# Reading the interface of a minibinder for adenosylmethionine decarboxylase

The target, adenosylmethionine decarboxylase from Chloroflexota: MLHVMLDLYGCNAELLADEALLRQVLNEYPTRIGMVKVSPVELRDIKTSNPLDDGFSGFVIIATSHISLHAWPPYGMVNIDIFSCEDFDAQETIIYAQTMFQTDDVEIHAVERALRSPRMSTKLAMQR

The starting design, a 63-residue minibinder: HKTKHIAQHVEWLMRILKERRDSGENTKTVKSQLKFAKKQYKKYYKEYKKEYGGKKEKFVNFN

Backbone model:
């Protein structure tokens, strides 16, 4: 199963506080990487006693796993997780996020995990 | 190449901008996303030309 993790830095706080934009991203990501939503997008406005921890957290369940997002306007940071047992274009996920949040400053982690999964084993055996 | 991906995003954002104008929706964010995407296209295309010696590859026309 492929897990792509993106940490975007230097984002404008106004964009990261824009609930409509964050909801749009969670709604569009599945389609852009060839995946199907199985639930409505969940997005929460998070307010705590420390305004520096204010932000948004959300996710969408997809047929193959999930996509999640955490936006931190005070830090200009957004964290994105894309986890799926279907192949997807990691470069598309990166370019889409950079475009939507208008930043070149991205930390990228991509790993194949759950290698002993019956679903992964079938796919890997076909490639071997 | 990432130049192809960004070109597709520019094209998609131009369609979204048109749709929002036609429906009377706010276009501020889409305009700034489009400006950024066009900037990135120019940057990535310059890198692509250096890598492939200036030969033109198939790109989606978005101008």
């Amino acid at each position: 199963m492929l897990h792509v993790m993106l940490d975007l830095y230097g984002c404008n706080a106004e964009l990261l506080a824009d609930e409509a934009l964050l909801r749009q991203v969670l709604n569009e990501y599945p389609t852009r990487i060839g995946m199907v939503k199985v639930s409505p997008v969940e997005l929460r406005d998070i307010k705590t006693s420390n305004p520096l921890d204010d932000g948004f957290s959300g996710f969408v369940i997809i047929a193959t796993s999930h996509i999640s997002l955490h936006a931190w306007p005070p830090y200009g940071m957004v964290n994105i997780d894309i986890f799926s047992c279907e192949d997807f274009d990691a470069q598309e996920t990166i370019i889409y996020a950079q475009t939507m949040f208008q930043t070149d400053d991205v930390e990228i982690h991509a790993v194949e995990r759950a290698l002993r999964s019956p679903r992964m084993s079938t796919k890997l055996a076909m490639q071997r | 190449h990432k130049t192809k991906h960004i070109a597709q995003h520019v094209e998609w954002l131009m369609r979204i901008l048109k749709e929002r104008r036609d429906s009377g929706e706010n276009t501020k964010t889409v305009k700034s996303q489009l400006k950024f995407a066009k900037k990135q296209y120019k940057k990535y295309y310059k890198e692509y030309k250096k890598e492939y010696g200036g030969k033109k590859e198939k790109f989606v026309n978005f101008n």

The site centers on a target helix that displays Gln91, Glu92, Ile95, Tyr96, Gln98, Thr99 and Met100. Loops flank it, with Asp89 at one end and Gln102, Thr103 and Asp104 at the other. Alongside lies more helical surface, including Leu21, Gln24, Glu28 and Arg32.

The binder meets this site with two helices. Its first lies against the target's Glu92, Ile95 and Arg32, while its second reaches from Leu21 to the loop holding Asp104. Every structure and outcome below is a model's prediction, plausible but untested by experiment. Each mutant is compared with the working design, meaning the best design so far.

## The middle of the site and its flanks

A37V puts a valine into the binder's second helix, and computed binding goes down. The original Ala37 only grazes the target's Thr99. Valine branches right beside the backbone, so it may crowd that spot, and it is also less at home in a helix than alanine. Both reasons are inferences, since the mutant cannot be placed reliably on the target. Ala37 stays.

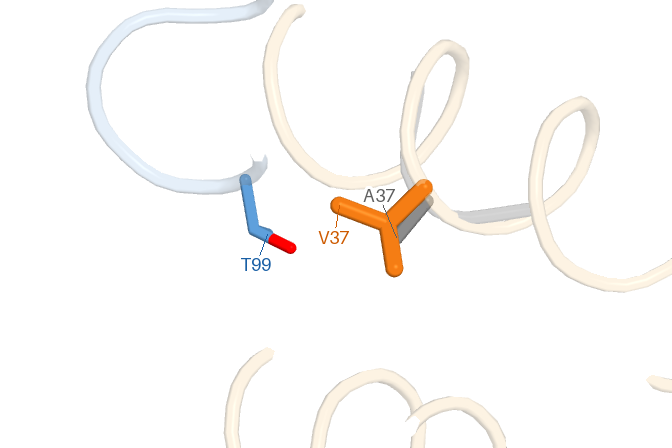
A37V beside the target's Thr99, with the mutant laid onto the earlier design's pose, the old side chain in gray, the new one in orange and the target in blue. Here and below, any dashes link polar atoms that lie close in one sampled model; a bond that most other predictions lack is treated as absent in the text.

With W12K, in the first helix, computed binding also goes down. The binder's Trp12 rests its broad ring against the target's Glu28 and Arg32, whose side chains offer carbon surface as well as charged tips. Lysine could pair with Glu28, but it gives up the ring and brings a positive charge near Arg32. That may be why no convincing complex emerges, and the tryptophan is kept.

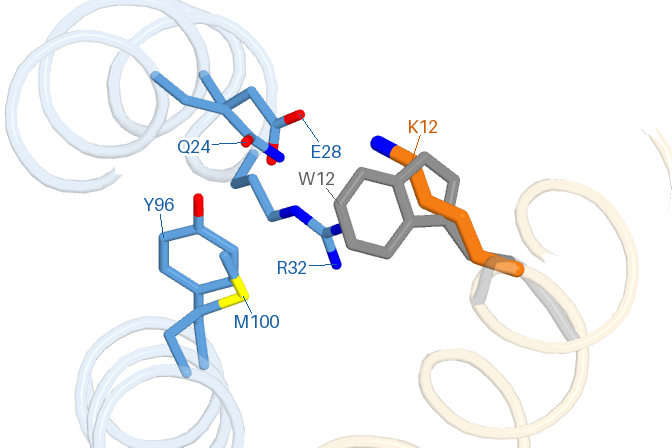
W12K with the target's Gln24, Glu28, Arg32, Tyr96 and Met100.

Y44F leaves computed binding about where it was. The binder's Tyr44, in the second helix, leans on the target's Ile95, and phenylalanine does the same. The two differ only by a hydroxyl, which seems to add little in this design. With nothing gained, the working design retains tyrosine.

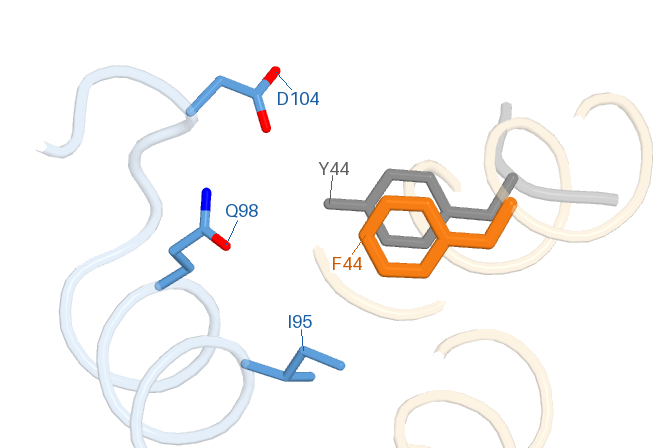
Y44F near the target's Ile95, Gln98 and Asp104.

When K2T, S32Q and Y44S are made together, computed binding goes down. Beforehand, the binder's Lys2 lies along the target's Gln91 and Ile95, Ser32 hydrogen bonds to the target's Gln102, and Tyr44 also covers Ile95. The new contacts are too uncertain to describe. Shortening two side chains around Ile95 plausibly uncovers that hydrophobic residue, but the loss cannot be assigned to any one mutation, and none is carried forward.

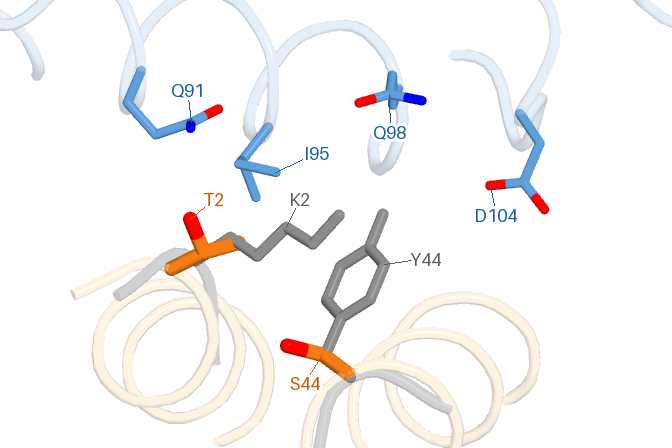
K2T and Y44S, laid onto the earlier design's pose, with the target's Gln91, Ile95, Gln98 and Asp104.

## The binder's N-terminal end

Computed binding goes down with H5S. The binder's His5 does double duty in the first helix, hydrogen bonding to the target's Asp89 while its ring fits against Gln91, Glu92 and Ile95. Serine can form hydrogen bonds too, but it is probably too short to reach as far or fill the same space. The model finds no dependable placement for this mutant, and His5 remains.

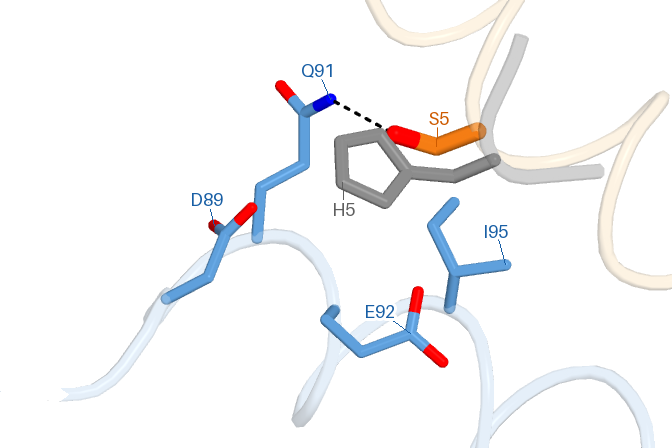
H5S among the target's Asp89, Gln91, Glu92 and Ile95.

H1S makes the same swap at the binder's very first residue, and computed binding goes up. His1 sits in a loop with no lasting hold on the target, and Ser1 merely brushes the target's Gln91. Nearby, however, the binder's His5 gains a hydrogen bond to Gln91. The benefit may therefore be indirect, with removal of the terminal histidine letting the start of the helix settle differently. This mutant becomes the working design.

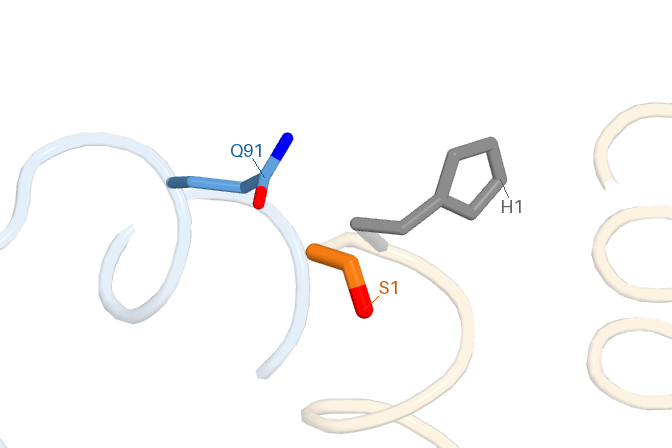
H1S next to the target's Gln91.

## The second helix at Met100 and Gln102

F36Y adds a hydroxyl to a ring in the second helix, and computed binding goes down sharply. The binder's Phe36 nestles among the target's Gln98, Thr99, Gln102 and Thr103, where helix gives way to loop. Those polar neighbors might seem to welcome tyrosine, but a hydroxyl needs both room and a well-placed partner. It may lack either here, though the mutant gives no trustworthy structure to check. Phe36 is retained.

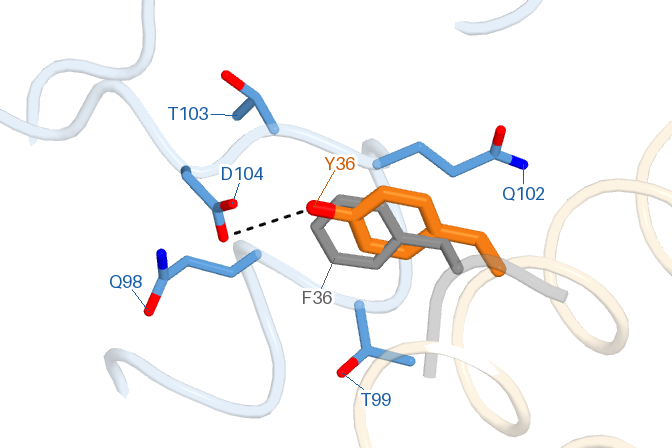
F36Y with the target's Gln98, Thr99, Gln102, Thr103 and Asp104.

One turn earlier, Q33I sends computed binding down. The binder's Gln33 lies against the target's Met100 and Gln102 and hydrogen bonds to the backbone of Met100. Isoleucine is reasonable company for a methionine, but its side chain cannot make that bond. This is a likely cause of the drop, although the mutant's position on the target is unresolved. The glutamine stays.

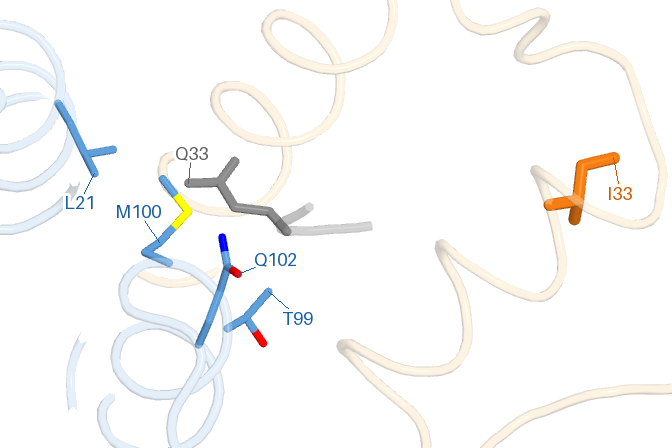
Q33I, laid onto the earlier design's pose, with the target's Leu21, Thr99, Met100 and Gln102.

## Around Arg32, Ile95 and Met100

H9Q changes the middle of the first helix, and computed binding goes up by a wide margin. The binder's His9 hydrogen bonds to the target's Arg32 and Glu92 and presses against Arg32, Ile95 and Tyr96. Gln9 keeps a hydrogen bond to Arg32, trades the Glu92 bond for one to Thr99, and fits against Ile95, Tyr96 and Thr99.

Other binder residues adjust too: His5 settles against the target's Asp89 and Ala37 against Thr99, while Phe36 loses its contact with Gln98. A flexible amide seems to suit this spot better than a rigid ring, even one that was already well connected. Gln9 joins Ser1 in the working design.

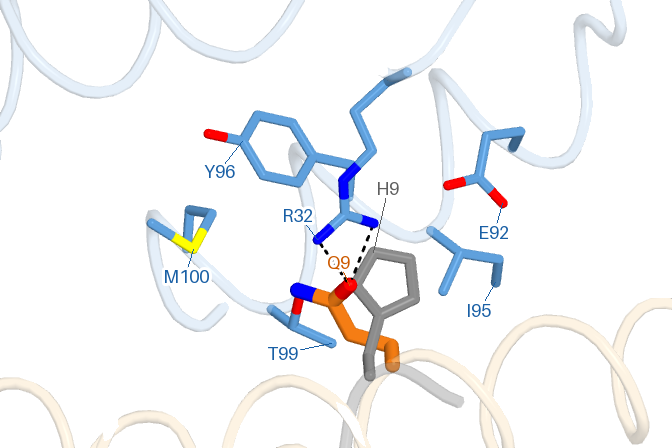
H9Q with the target's Arg32, Glu92, Ile95, Tyr96, Thr99 and Met100.

Combining I6V, Q33V and Y44W drives computed binding far down. The binder's Ile6 sits against the target's Ile95, whereas the shorter Val6 only skims Ile95 and Thr99. Val33 contacts the target's Leu15 and Met100 but lacks glutamine's bond to the backbone. Tyr44, which in the current working design hydrogen bonds to the target's Gln98, becomes a tryptophan with no stable contact.

In the first helix, His5 loses its hold on the target's Asp89 and its packing against Gln91. New hydrogen bonds, from the binder's Gln8 to Arg32 and from Gln9 to the Tyr96 backbone, evidently do not compensate. Each mutation gives something up, so none can be singled out, and all are dropped.

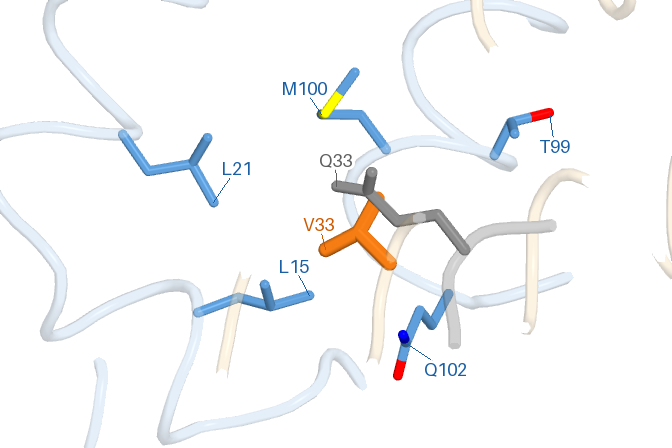
Q33V with the target's Leu15, Leu21, Thr99, Met100 and Gln102.

Under Q33R alone, computed binding goes down steeply. Arginine could in principle donate a hydrogen bond to the target's Met100 backbone as the binder's Gln33 does, but it is longer and charged, and the model cannot settle on a complex. Taken with the isoleucine result, this suggests that the position needs a donor of glutamine's size and neutrality. Gln33 is kept again.

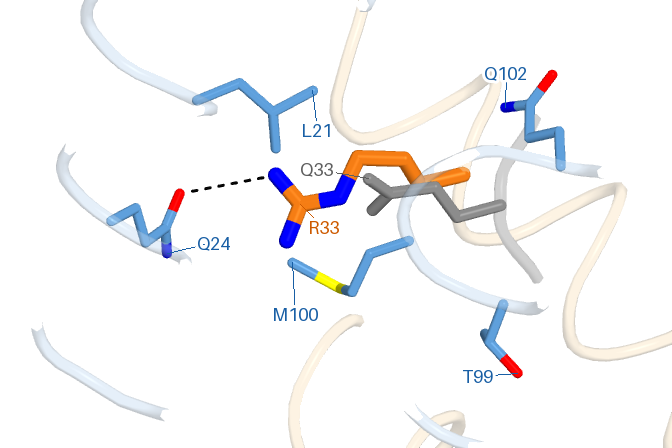
Q33R with the target's Leu21, Gln24, Thr99, Met100 and Gln102.

Q9R brings arginine to the first helix, and computed binding goes a long way down. The binder's Gln9 hydrogen bonds to the target's Arg32 and Thr99, so the mutation would put a bulky positive group beside another arginine. Repulsion and crowding are both plausible, though no reliable bound structure is available to tell them apart. The working design is unchanged.

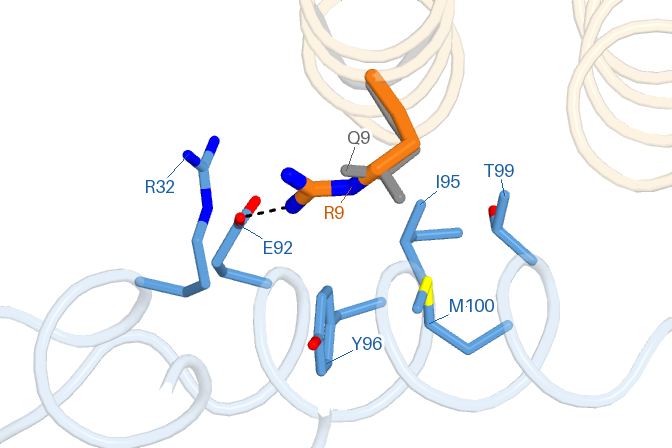
Q9R with the target's Arg32, Glu92, Ile95, Tyr96, Thr99 and Met100.

With I6Y, Q9E and S32G together, computed binding goes up. The binder's Tyr6 takes over isoleucine's contact with the target's Ile95. Glu9 exchanges glutamine's hydrogen bonds and packing for a salt bridge with the target's Arg32. Gly32 gives up serine's hydrogen bond to the target's Gln102 and hardly meets that residue.

Elsewhere on the binder, Lys2 shifts from the target's Gln91 to Ile95, Phe36 regains Gln98, and His5 and Ala37 ease away from Asp89 and Thr99, respectively. Charge pairing is an attractive explanation, given how arginine fares at position 9, but no mutant isolates it. All three mutations enter the working design.

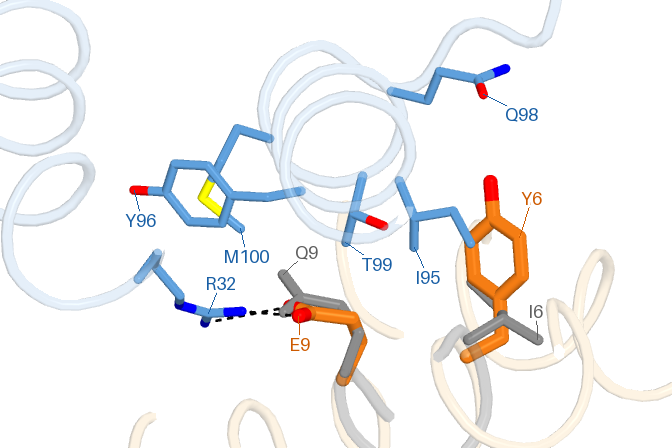
Q9E and I6Y with the target's Arg32, Ile95, Tyr96, Gln98, Thr99 and Met100.

## The chain tip and the aromatic contacts

S1Q leaves computed binding essentially level. The binder's Ser1 has only a glancing contact with the target's Gln91, and Gln1 has no persistent contact at all, although neighboring Lys2 picks up Gln91 again. Since glutamine does about as well as serine, the earlier gain here may owe more to losing histidine than to anything special about serine. Ser1 stays.

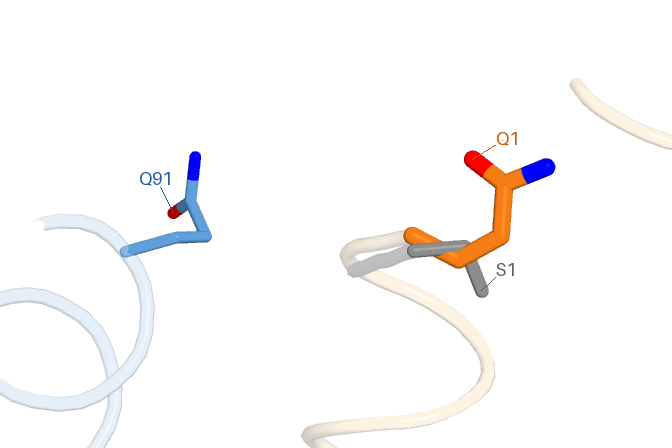
S1Q next to the target's Gln91.

Computed binding goes down heavily with F36L. Leucine is still hydrophobic, but it lacks the flat face that the binder's Phe36 presents to the target's Gln98, Thr99, Gln102 and Thr103, and the mutant has no well-defined place on the target. As tyrosine also fares badly, this spot appears to select for the shape of a plain phenyl ring. Phe36 remains.

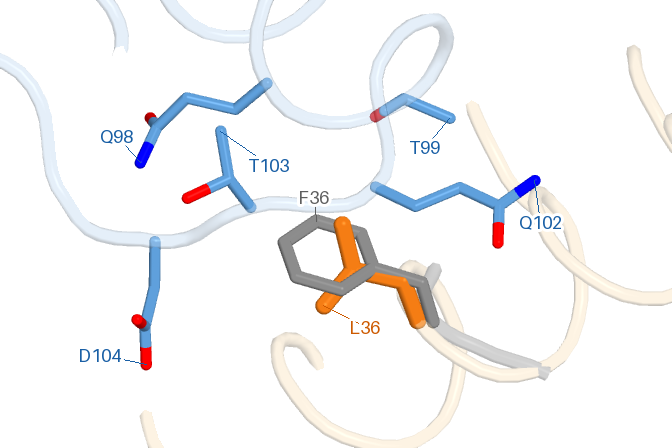
F36L with the target's Gln98, Thr99, Gln102, Thr103 and Asp104.

The mutant carrying Y6T, W12Q and G32Q takes computed binding far down. The binder's Thr6 scarcely reaches the target's Ile95, which tyrosine covered. Trp12, by now resting on the target's Glu28 and Met100, gives way to a glutamine that hydrogen bonds to Arg32. Gln32, like glycine, makes only faint contact with the target's Gln102.

The binder also loses hydrogen bonds from Arg20 to the target's Gln24 and from Gln40 to Asp104, while its Lys2 backbone gains one to Gln91 and Glu9 moves against Tyr96. Removing two aromatic rings is a likely cost, though the mutations cannot be weighed separately. None is adopted.

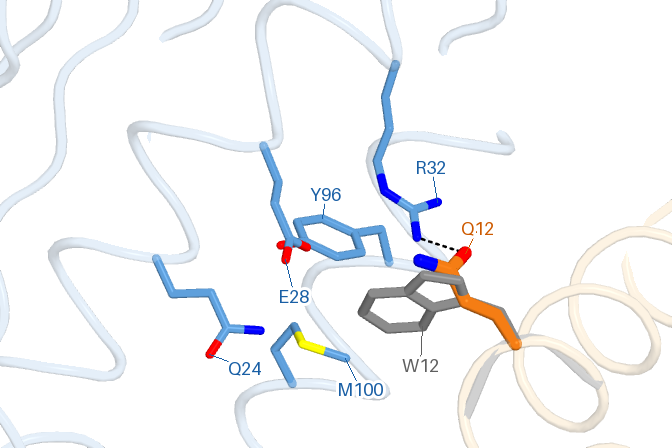
W12Q with the target's Gln24, Glu28, Arg32, Tyr96 and Met100.

## From Asp104 back to Thr99

After Q40H, in the second helix, computed binding holds about steady. The binder's Gln40 hydrogen bonds to the target's Asp104, and histidine preserves that bond while laying its ring against the same residue. The binder's Phe36 also gains contact with Asp104, but Lys43 loses its salt bridge there. The changes seem to cancel, and the working design keeps Gln40.

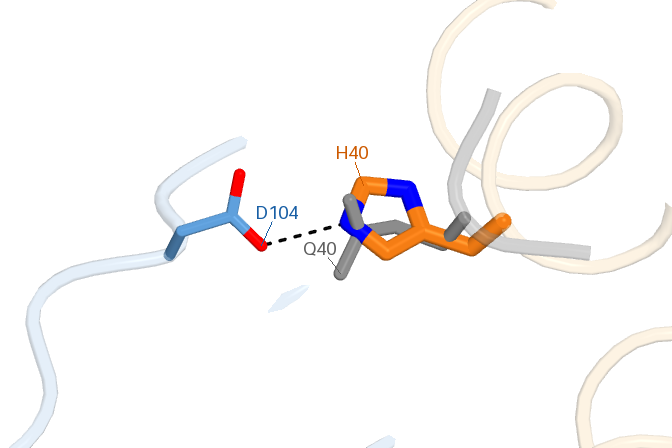
Q40H beside the target's Asp104.

L13V shortens a side chain in the first helix, and computed binding goes down. Leucine and valine alike only brush the target's Thr99 and Met100. The binder's Trp12 leaves Met100 and gains a hydrogen bond to Glu28, while Glu9 gains contact with Tyr96 and Thr99. These contacts do not clearly explain the drop. Valine may support the binder's own helix less well, and Leu13 is retained.

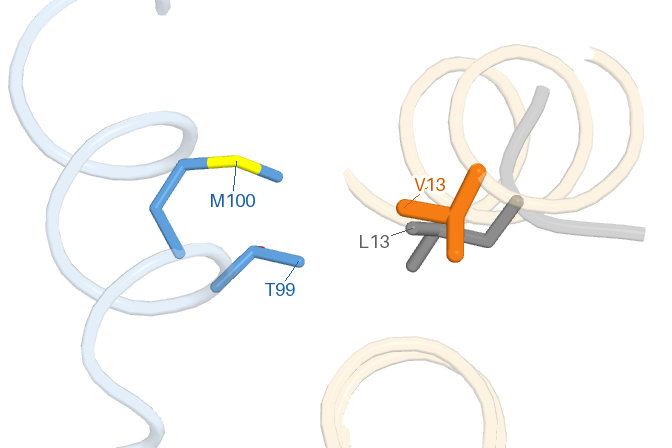
L13V near the target's Thr99 and Met100.

## The interface as a whole

The best design overall is: SKTKHYAQEVEWLMRILKERRDSGENTKTVKGQLKFAKKQYKKYYKEYKKEYGGKKEKFVNFN

It differs from the start by H1S, I6Y, H9E and S32G, and its computed binding is far higher. The interface is predicted with confidence, and it includes a salt bridge from the binder's Lys28 to the target's Glu14.

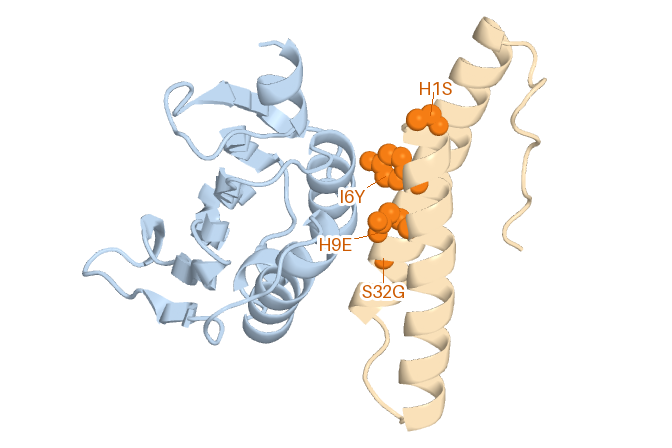
The whole final complex, with the target in pale blue, the binder in pale orange and the side chains that differ from the start as orange spheres.

On the binder's first helix, the predictions favor histidine at position 5, reaching the target's Asp89, and a substantial hydrophobic side chain at 6, such as tyrosine or isoleucine, over Ile95. Position 9 does best with a partner for the target's Arg32: glutamine, or glutamate in the company of Tyr6 and Gly32. Position 12 favors tryptophan's broad ring against the target's Glu28 and Met100.

On the second helix, they favor glutamine at 33 for its bond to the target's Met100 backbone, phenylalanine at 36 and a small alanine at 37. Position 40 accepts either glutamine or histidine as a partner for the target's Asp104, and 44 accepts tyrosine or phenylalanine. At the binder's tip, serine or glutamine is preferred to histidine.

The changes to avoid, by these predictions, are arginine at binder positions 9 and 33, tyrosine or leucine at 36, and the loss of the rings at 5 and 12. Side chains that branch close to the backbone also fare poorly at 13, 33 and 37, even where the original residue hardly meets the target.